Target, a DUF3006 domain-containing protein from a Nitrososphaerota archaeon: MLVKIQEIIADKVKVVELDIDNYGSVIPLRELELRLPEDDSVIKVLSSCEYAAIFTESDTNESGKTIILANSVSLDELNEEKKRAIDRMNKK

Starting binder, a nanobody: EVQLVESGGGLVQAGGSLRLSCAASGSISRILMMGWYRQAPGKQRVVVASINSEGYIFYSNSVKGRFTISRDNAKNTVYLQMNSLKPEDTAVYYCWLPNLLFRTYWGQGTQVTVSS

In silico complex, binder last:
Amino acid sequence: MLVKIQEIIADKVKVVELDIDNYGSVIPLRELELRLPEDDSVIKVLSSCEYAAIFTESDTNESGKTIILANSVSLDELNEEKKRAIDRMNKK
Amino acid sequence: EVQLVESGGGLVQAGGSLRLSCAASGSISRILMMGWYRQAPGKQRVVVASINSEGYIFYSNSVKGRFTISRDNAKNTVYLQMNSLKPEDTAVYYCWLPNLLFRTYWGQGTQVTVSS
């Protein structure tokens, strides 16, 4: 899921789940509080970025789930995703 | 649209090895993370391994030290090297590609059967 990082506190991270609509607008969906794993690979990624793609231990987006992998998302990458959403709409 | 094509499954004796491949094709723009799930008969689909674009890797505890995930970014392909296979590894293995926004793409699944 695409998120904006709000705050990292101890073994938890507060995020806002994001969507991009067919007009390229970023839409906040909900706030989630997720758990960080014991190894530092996830926190290292999340502490270096404002936006991230995250994957949790299940395919449901619920608070209390542990993040198992994350990838930073740059503003340029976010802007490319906005363009792709508009392009998909226009190709319909 | 994105298509995932899995290969490399089959029947193998316990202690043996298999290498799974999953190639992503179609209108592919942002492959940040790729991975493998498996589903044993009568069980829920569970994560096996995943890899991000920076080379960070997750393994489930049940496969750590036996399985190795890798990716070829130029080919949009993820690999799963499975060593020291056990009967408990018997499942349908699914390649997956979490999209940032709209949908998770799944492959058709490849059967792995490990006989004792």

The target site combines strand residues, including Leu2, Phe55, Ile68, Leu69 and Asn71, with helix residues such as Val45, Glu77, Leu78 and Glu81. Numbering runs sequentially along each chain, without an antibody scheme. Nothing here was measured: structures and binding effects alike are computed predictions.

Each round modifies the best design so far, and substitutions are dropped unless described as kept. Substituted residues are the binder's; the partners they touch are the target's.

## Round 1

Q: Arg30 forms a salt bridge with Glu77, Leu32 rests on Asn71, and Phe102 meets Ile20 and Arg88. What follows from Arg30 to Ser, Leu32 to Ser and Phe102 to Trp?

A: The combination is predicted to diminish binding, and no reliable pose emerges. Serine cannot form the salt bridge, which may contribute.

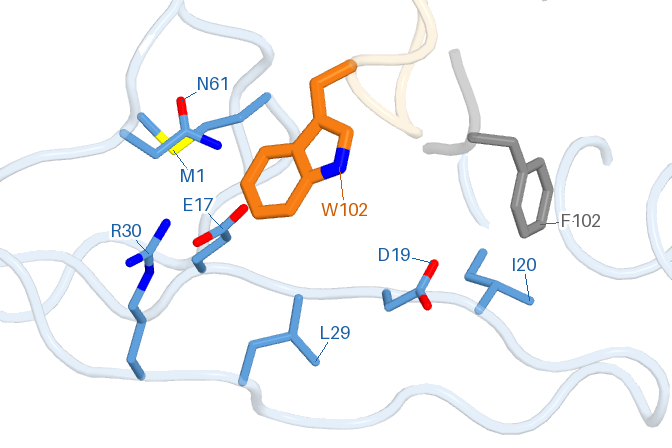
Phe102 to Trp, overlaid on the earlier pose near target Asp19 and Ile20, with the old side chain gray, the new orange and target residues blue. These views use one predicted model apiece and draw its polar contacts as dashes; only those that persist from model to model count as bonds in the text.

## Round 2

Q: What about Leu32 to Ile alone, against Asn71?

A: This too is predicted to diminish binding, leaving the pose uncertain. Isoleucine branches nearer the backbone and may fit less well.

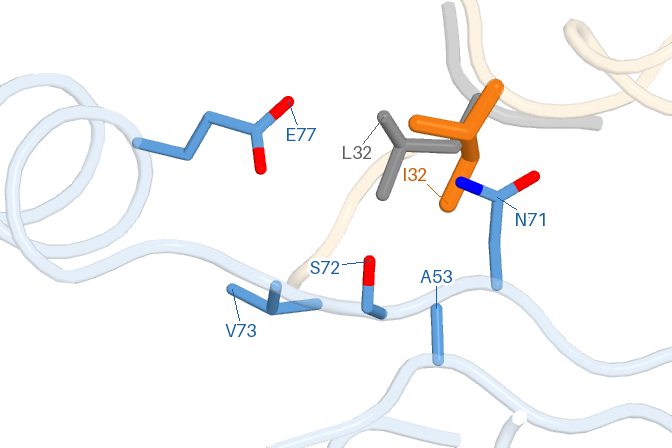
Leu32 to Ile near target Asn71 and Val73.

## Round 3

Q: Leu32 touches Asn71, Ser53 hydrogen-bonds to it, and Leu100 contacts Ala53, Val73 and Glu81. How do Leu32 to Met, Ser53 to Asn and Leu100 to Gln fare?

A: Predicted binding diminishes, without a dependable pose. Changing neighbors of Asn71 while making position 100 polar offers several possible causes.

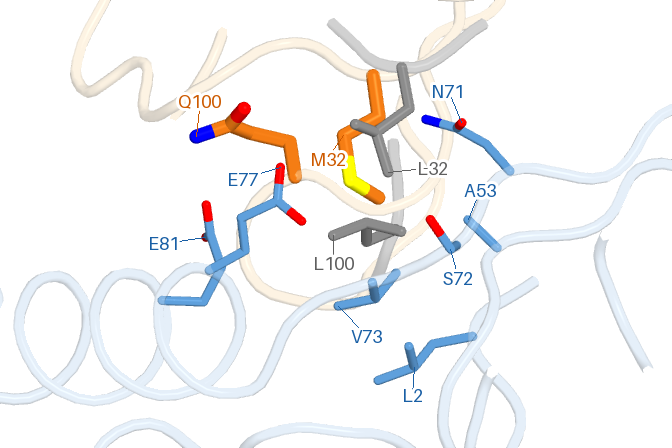
Leu32 to Met and Leu100 to Gln near target Asn71, Val73 and Glu81.

## Round 4

Q: Glu54 only grazes Val45, Asn71 and Ser72. What does Glu54 to Asp do?

A: Shortening the acid is predicted to diminish binding, and the pose becomes uncertain. Such faint contacts do not explain why.

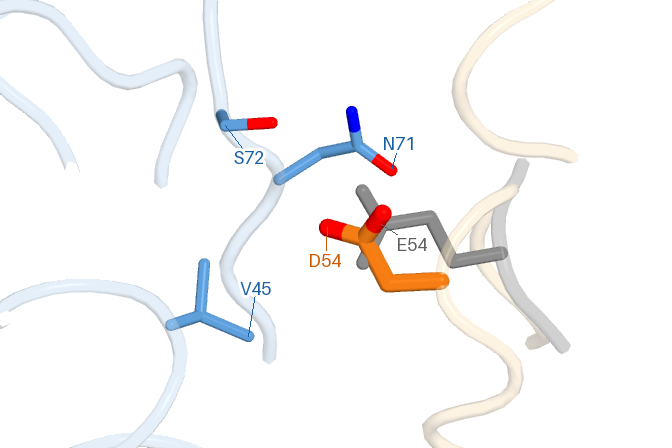
Glu54 to Asp near target Val45, Asn71 and Ser72.

## Round 5

Q: Asn52 hydrogen-bonds to Ala70's backbone and Ser53 to Asn71, while Leu101 meets Leu2, Ile20 and Glu81. What comes of Asn52 to Thr, Ser53 to Thr and Leu101 to Ser?

A: Together they are predicted to diminish binding, with no trustworthy pose. Disturbed hydrogen bonds or lost hydrophobic bulk could be responsible.

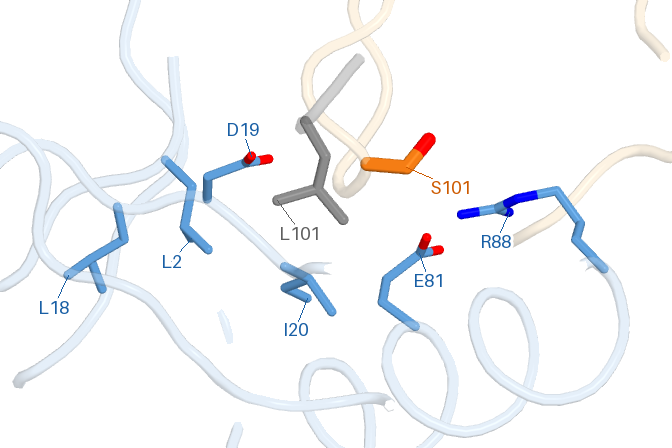
Leu101 to Ser near target Leu2, Ile20 and Glu81.

## Round 6

Q: Leu100 lies against Ala53, Val73 and Glu81. What happens with Leu100 to Phe?

A: Predicted binding stays about level. Phe100 retains those partners and adds packing and a backbone hydrogen bond with Leu2, but binder Phe102 loses Arg88, perhaps offsetting the gain.

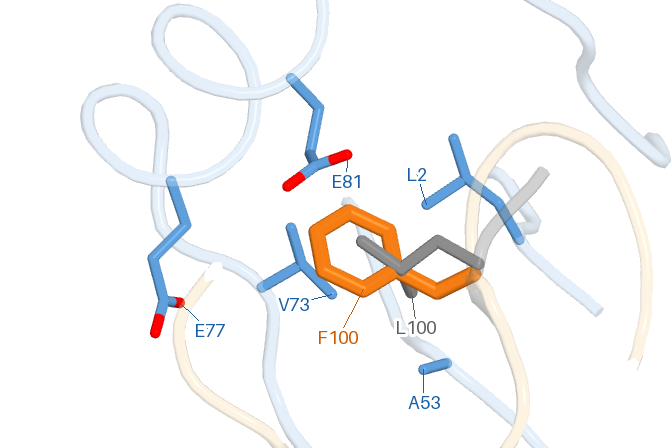
Leu100 to Phe near target Leu2, Ala53 and Val73.

## Round 7

Q: Ser50 brushes Leu69, Ser53 bonds to Asn71, and Leu101 touches Leu2, Ile20 and Glu81. What about Ser50 to Thr, Ser53 to Pro and Leu101 to Tyr?

A: The set is predicted to diminish binding and yields no reliable pose. Proline lacks both a hydroxyl and a backbone NH, making it one suspect.

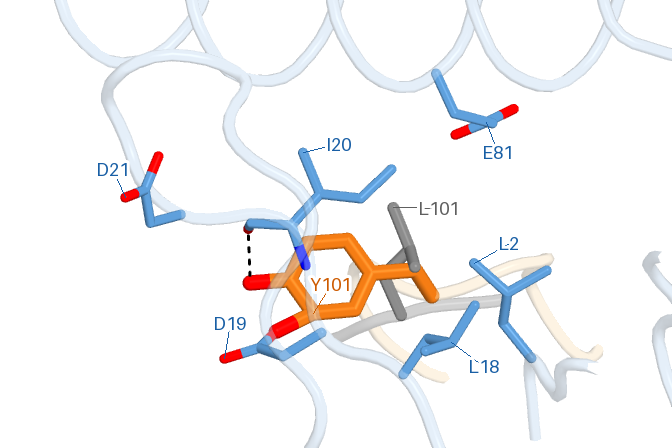
Leu101 to Tyr near target Leu2, Ile20 and Glu81.

## Round 8

Q: Met33 contacts Ala53, Ile54, Leu69 and Ala70, Phe58 touches Ile68, and Pro98 has no steady partner. How do Met33 to Ile, Phe58 to His and Pro98 to Tyr fare?

A: They are predicted to boost binding, and all are kept. In a shifted pose, Ile33 meets Phe55, Leu69 and Asn71, while His58 stays on Ile68. Tyr98 lies against Phe55 and hydrogen-bonds to Met1's backbone. Covering hydrophobic Phe55 plausibly helps, though no substitution is isolated.

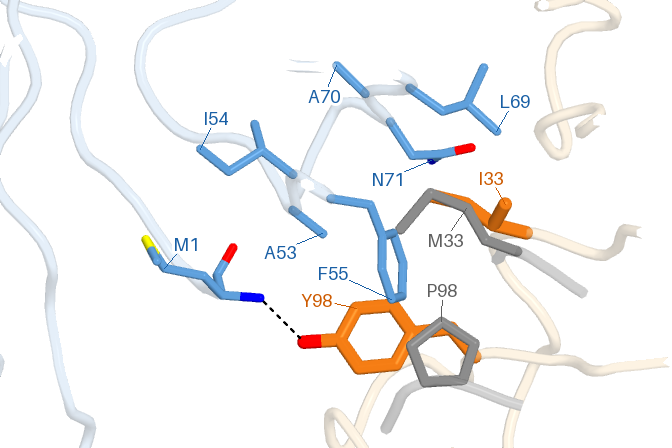
Met33 to Ile and Pro98 to Tyr near target Met1, Phe55 and Leu69.

## Round 9

Q: Leu100 now touches Glu77, Leu78 and Glu81. What does Leu100 to Val do?

A: Valine is predicted to boost binding and is kept. It contacts only Glu81; binder Tyr37 regains Phe55, while binder Ser29 loses Glu81. A compact side chain may let the binder settle better.

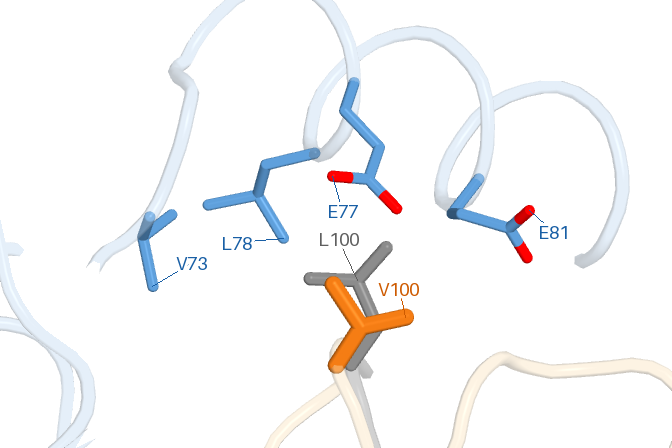
Leu100 to Val near target Glu77, Leu78 and Glu81.

## Round 10

Q: Phe102 now covers Met1, Leu2, Ala53 and Leu78. What about Phe102 to Leu?

A: The swap is predicted to diminish binding. Leu102 retains only Leu2 and Leu78, and binder His58 loses a hydrogen bond to Asp39. Either loss could matter in this setting.

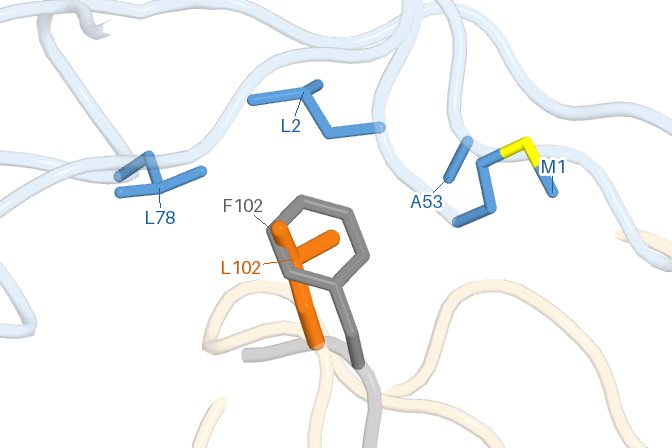
Phe102 to Leu near target Met1, Leu2, Ala53 and Leu78.

## Round 11

Q: Tyr56 rests on Lys44 and Val45, His58 hydrogen-bonds to Asp39, and Tyr59 skims Asp39. What follows from Tyr56 to Leu, His58 to Phe and Tyr59 to Asn?

A: Predicted binding diminishes sharply, with no dependable pose. Losing the Tyr56 ring or the bond to Asp39 may contribute.

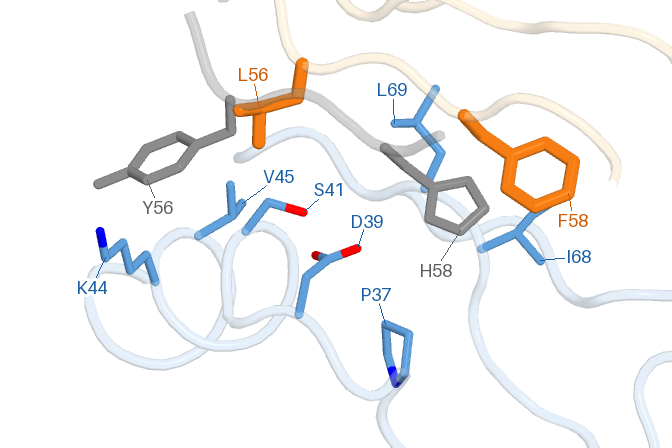
Tyr56 to Leu and His58 to Phe near target Asp39, Lys44 and Val45.

## Round 12

Q: Leu32 and Ser53 engage Asn71, and Phe102 covers Met1, Leu2, Ala53 and Leu78. How do Leu32 to Ile, Ser53 to Thr and Phe102 to Leu fare?

A: They are predicted to diminish binding greatly, and the pose is uncertain. The first and last were each unfavorable alone, so threonine's share is unknown.

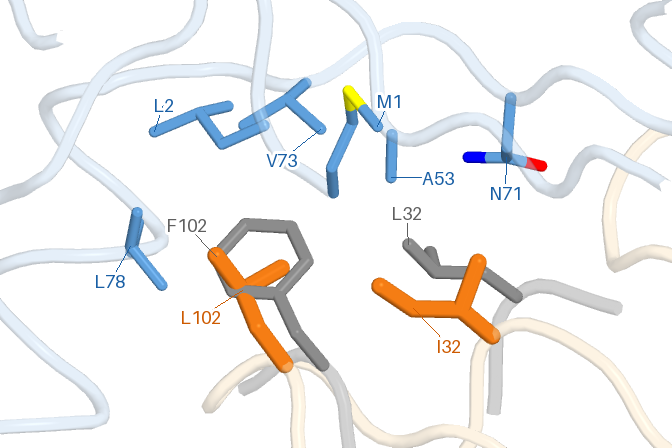
Phe102 to Leu and Leu32 to Ile near target Leu2, Asn71 and Leu78.

## Round 13

Q: Trp96 sits against Phe55. What happens with Trp96 to Tyr?

A: Tyrosine is predicted to diminish binding. It still meets Phe55, but the smaller ring may cover it less well. Binder His58 also loses its bond to Asp39.

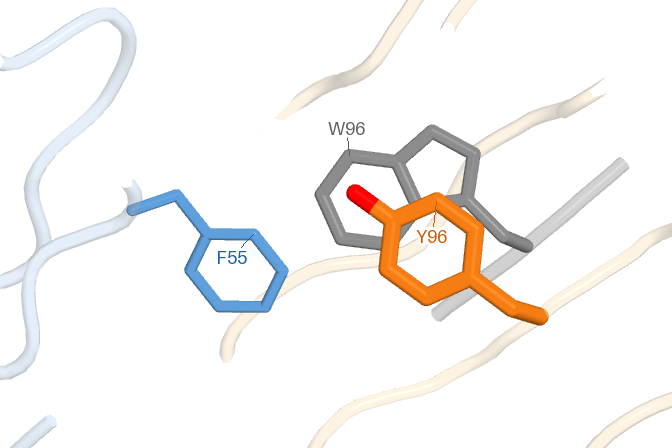
Trp96 to Tyr beside target Phe55.

## Round 14

Q: His58 hydrogen-bonds to Asp39. What does His58 to Phe do alone?

A: It is predicted to diminish binding greatly, leaving no reliable pose. Phenylalanine cannot supply that bond, on which this version of the binder may depend.

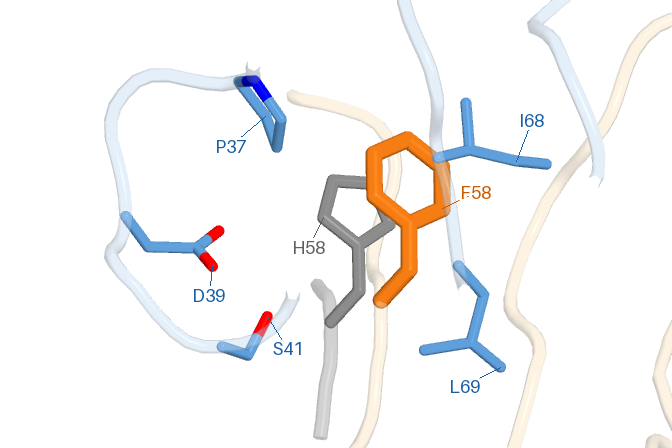
His58 to Phe near target Asp39 and Ile68.

## Round 15

Q: Ser50 only grazes Ile68 and Leu69. What about Ser50 to Ile?

A: The substitution is predicted to boost binding and is kept. Ile50 packs against both, probably filling a hydrophobic gap. Binder Ser29 also regains its hydrogen bond to Glu81.

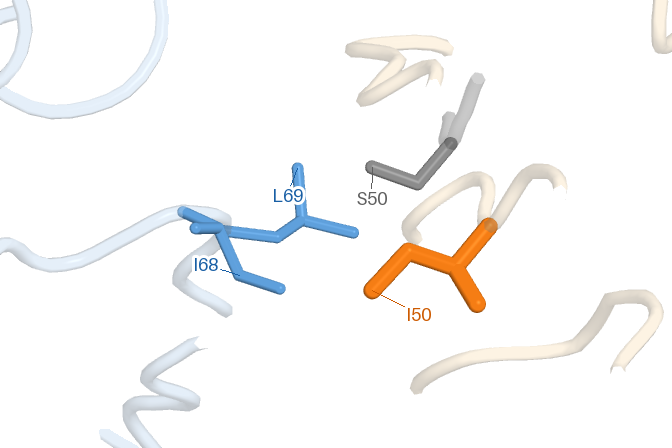
Ser50 to Ile beside target Ile68 and Leu69.

## Round 16

Q: Ile57 brushes Ser41 and Leu69, His58 now rests on Ile68, and Phe102 meets Leu2, Val73 and Leu78. What comes of Ile57 to Thr, His58 to Phe and Phe102 to Leu?

A: Together they are predicted to boost binding, and all are kept. Thr57 remains peripheral, Phe58 touches Ile68, Leu102 holds Leu2 and Leu78, and binder Tyr98 gains Ala53.

Phe58 and Leu102 were each unfavorable earlier. With Ile50 present, His58 was no longer bonding to Asp39, so replacing it may cost less. No single substitution can take the credit.

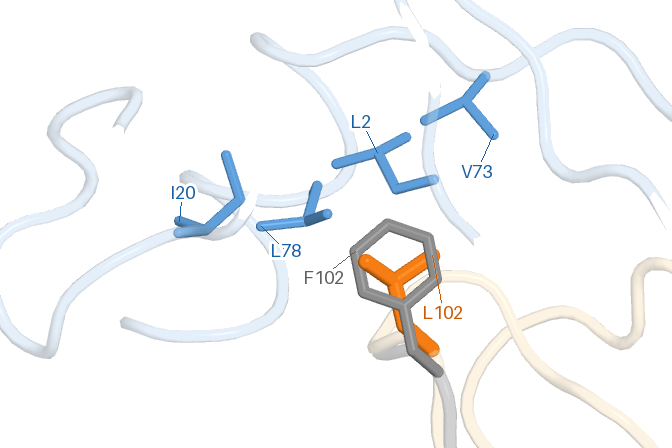
Phe102 to Leu near target Leu2, Val73 and Leu78.

## Round 17

Q: Ser27 scarcely reaches Arg88. What does Ser27 to Asn do?

A: Predicted binding is essentially unchanged. Asn27 is just as marginal, which probably explains the indifference.

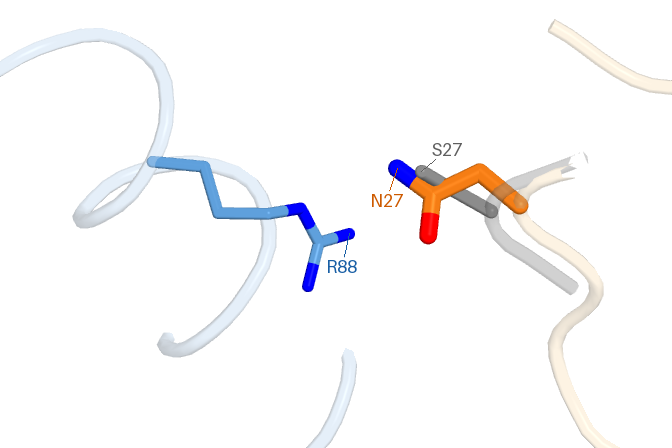
Ser27 to Asn near target Arg88.

## Round 18

Q: Ser29 hydrogen-bonds to Glu81 and Ser53 to Asn71, while Ile33 touches Phe55, Leu69 and Asn71. How do Ser29 to Lys, Ile33 to Val and Ser53 to His fare?

A: The set is predicted to diminish binding sharply. Lys29 makes a salt bridge with Glu81, but Val33 loses Asn71 and His53 retains only the backbone bond to it. The loosened hold on Asn71 may outweigh the new charge pair.

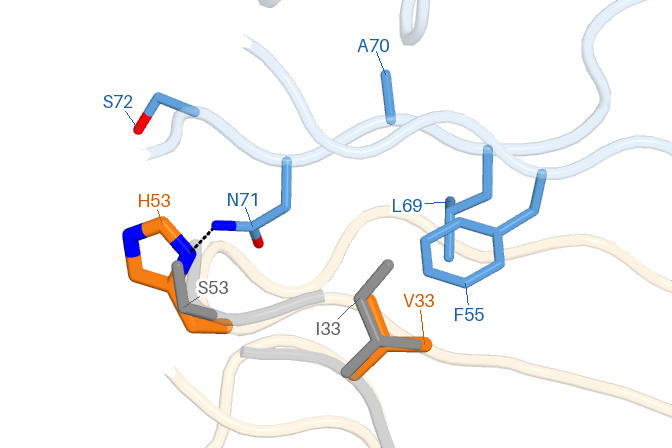
Ile33 to Val and Ser53 to His near target Phe55, Leu69 and Asn71.

## Round 19

Q: Glu54 skims Val45, Phe58 touches Ile68, and Leu102 meets Leu2 and Leu78. What follows from Glu54 to Asp, Phe58 to Val and Leu102 to Met?

A: Predicted binding diminishes greatly. Asp54 stays marginal, Val58 touches Ile68 and Leu69, and Met102 trades Leu78 for Val73. Binder Ile50 loses Ile68 and binder Tyr56 loses Lys44, suggesting poorer packing, though Asp54 was also unfavorable alone.

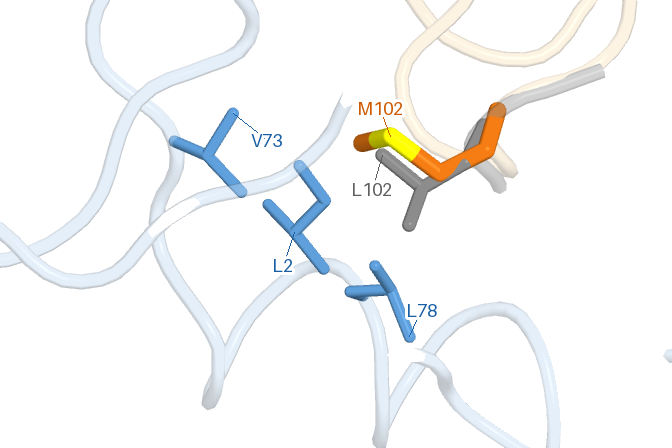
Leu102 to Met near target Leu2, Val73 and Leu78.

## What the predictions favor

The best design overall comes from round 16 and carries Ile33, Ile50, Thr57, Phe58, Tyr98, Val100 and Leu102. Its interface is confidently modelled, and its predicted binding is far stronger than the starting binder's.

Final binder: EVQLVESGGGLVQAGGSLRLSCAASGSISRILIMGWYRQAPGKQRVVVAIINSEGYTFYSNSVKGRFTISRDNAKNTVYLQMNSLKPEDTAVYYCWLYNVLLRTYWGQGTQVTVSS

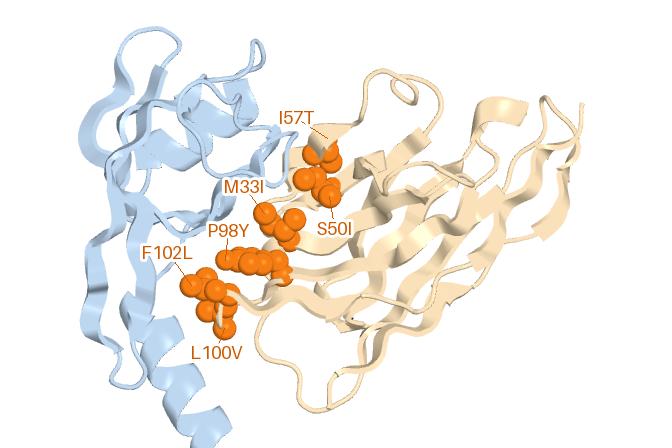
The final complex, with the target pale blue, the binder pale orange and side chains that differ from the start as orange spheres.

The predictions favor hydrophobic cover over the target's strands: binder Ile33, Trp96 and Tyr98 on Phe55, Ile50 on Ile68 and Leu69, and Phe58 on Ile68. Binder Asn52 and Ser53 supply hydrogen bonds to target Ala70 and Asn71, with binder Leu32 alongside.

Along the target's helices, the favored design pairs binder Arg30 with Glu77, Ser29 with Glu81, and Tyr56 with Lys44 and Val45. It places compact Val100 by Glu77 and Glu81, and Leu102 on Leu2 and Leu78.

In the binder, the predictions argue against isoleucine at 32, aspartate at 54 and tyrosine at 96. Replacing Ser53 looks risky, though it was never tested alone. The preferred side chains at 58 and 102 appear to depend on the rest of the design, so judge them in context.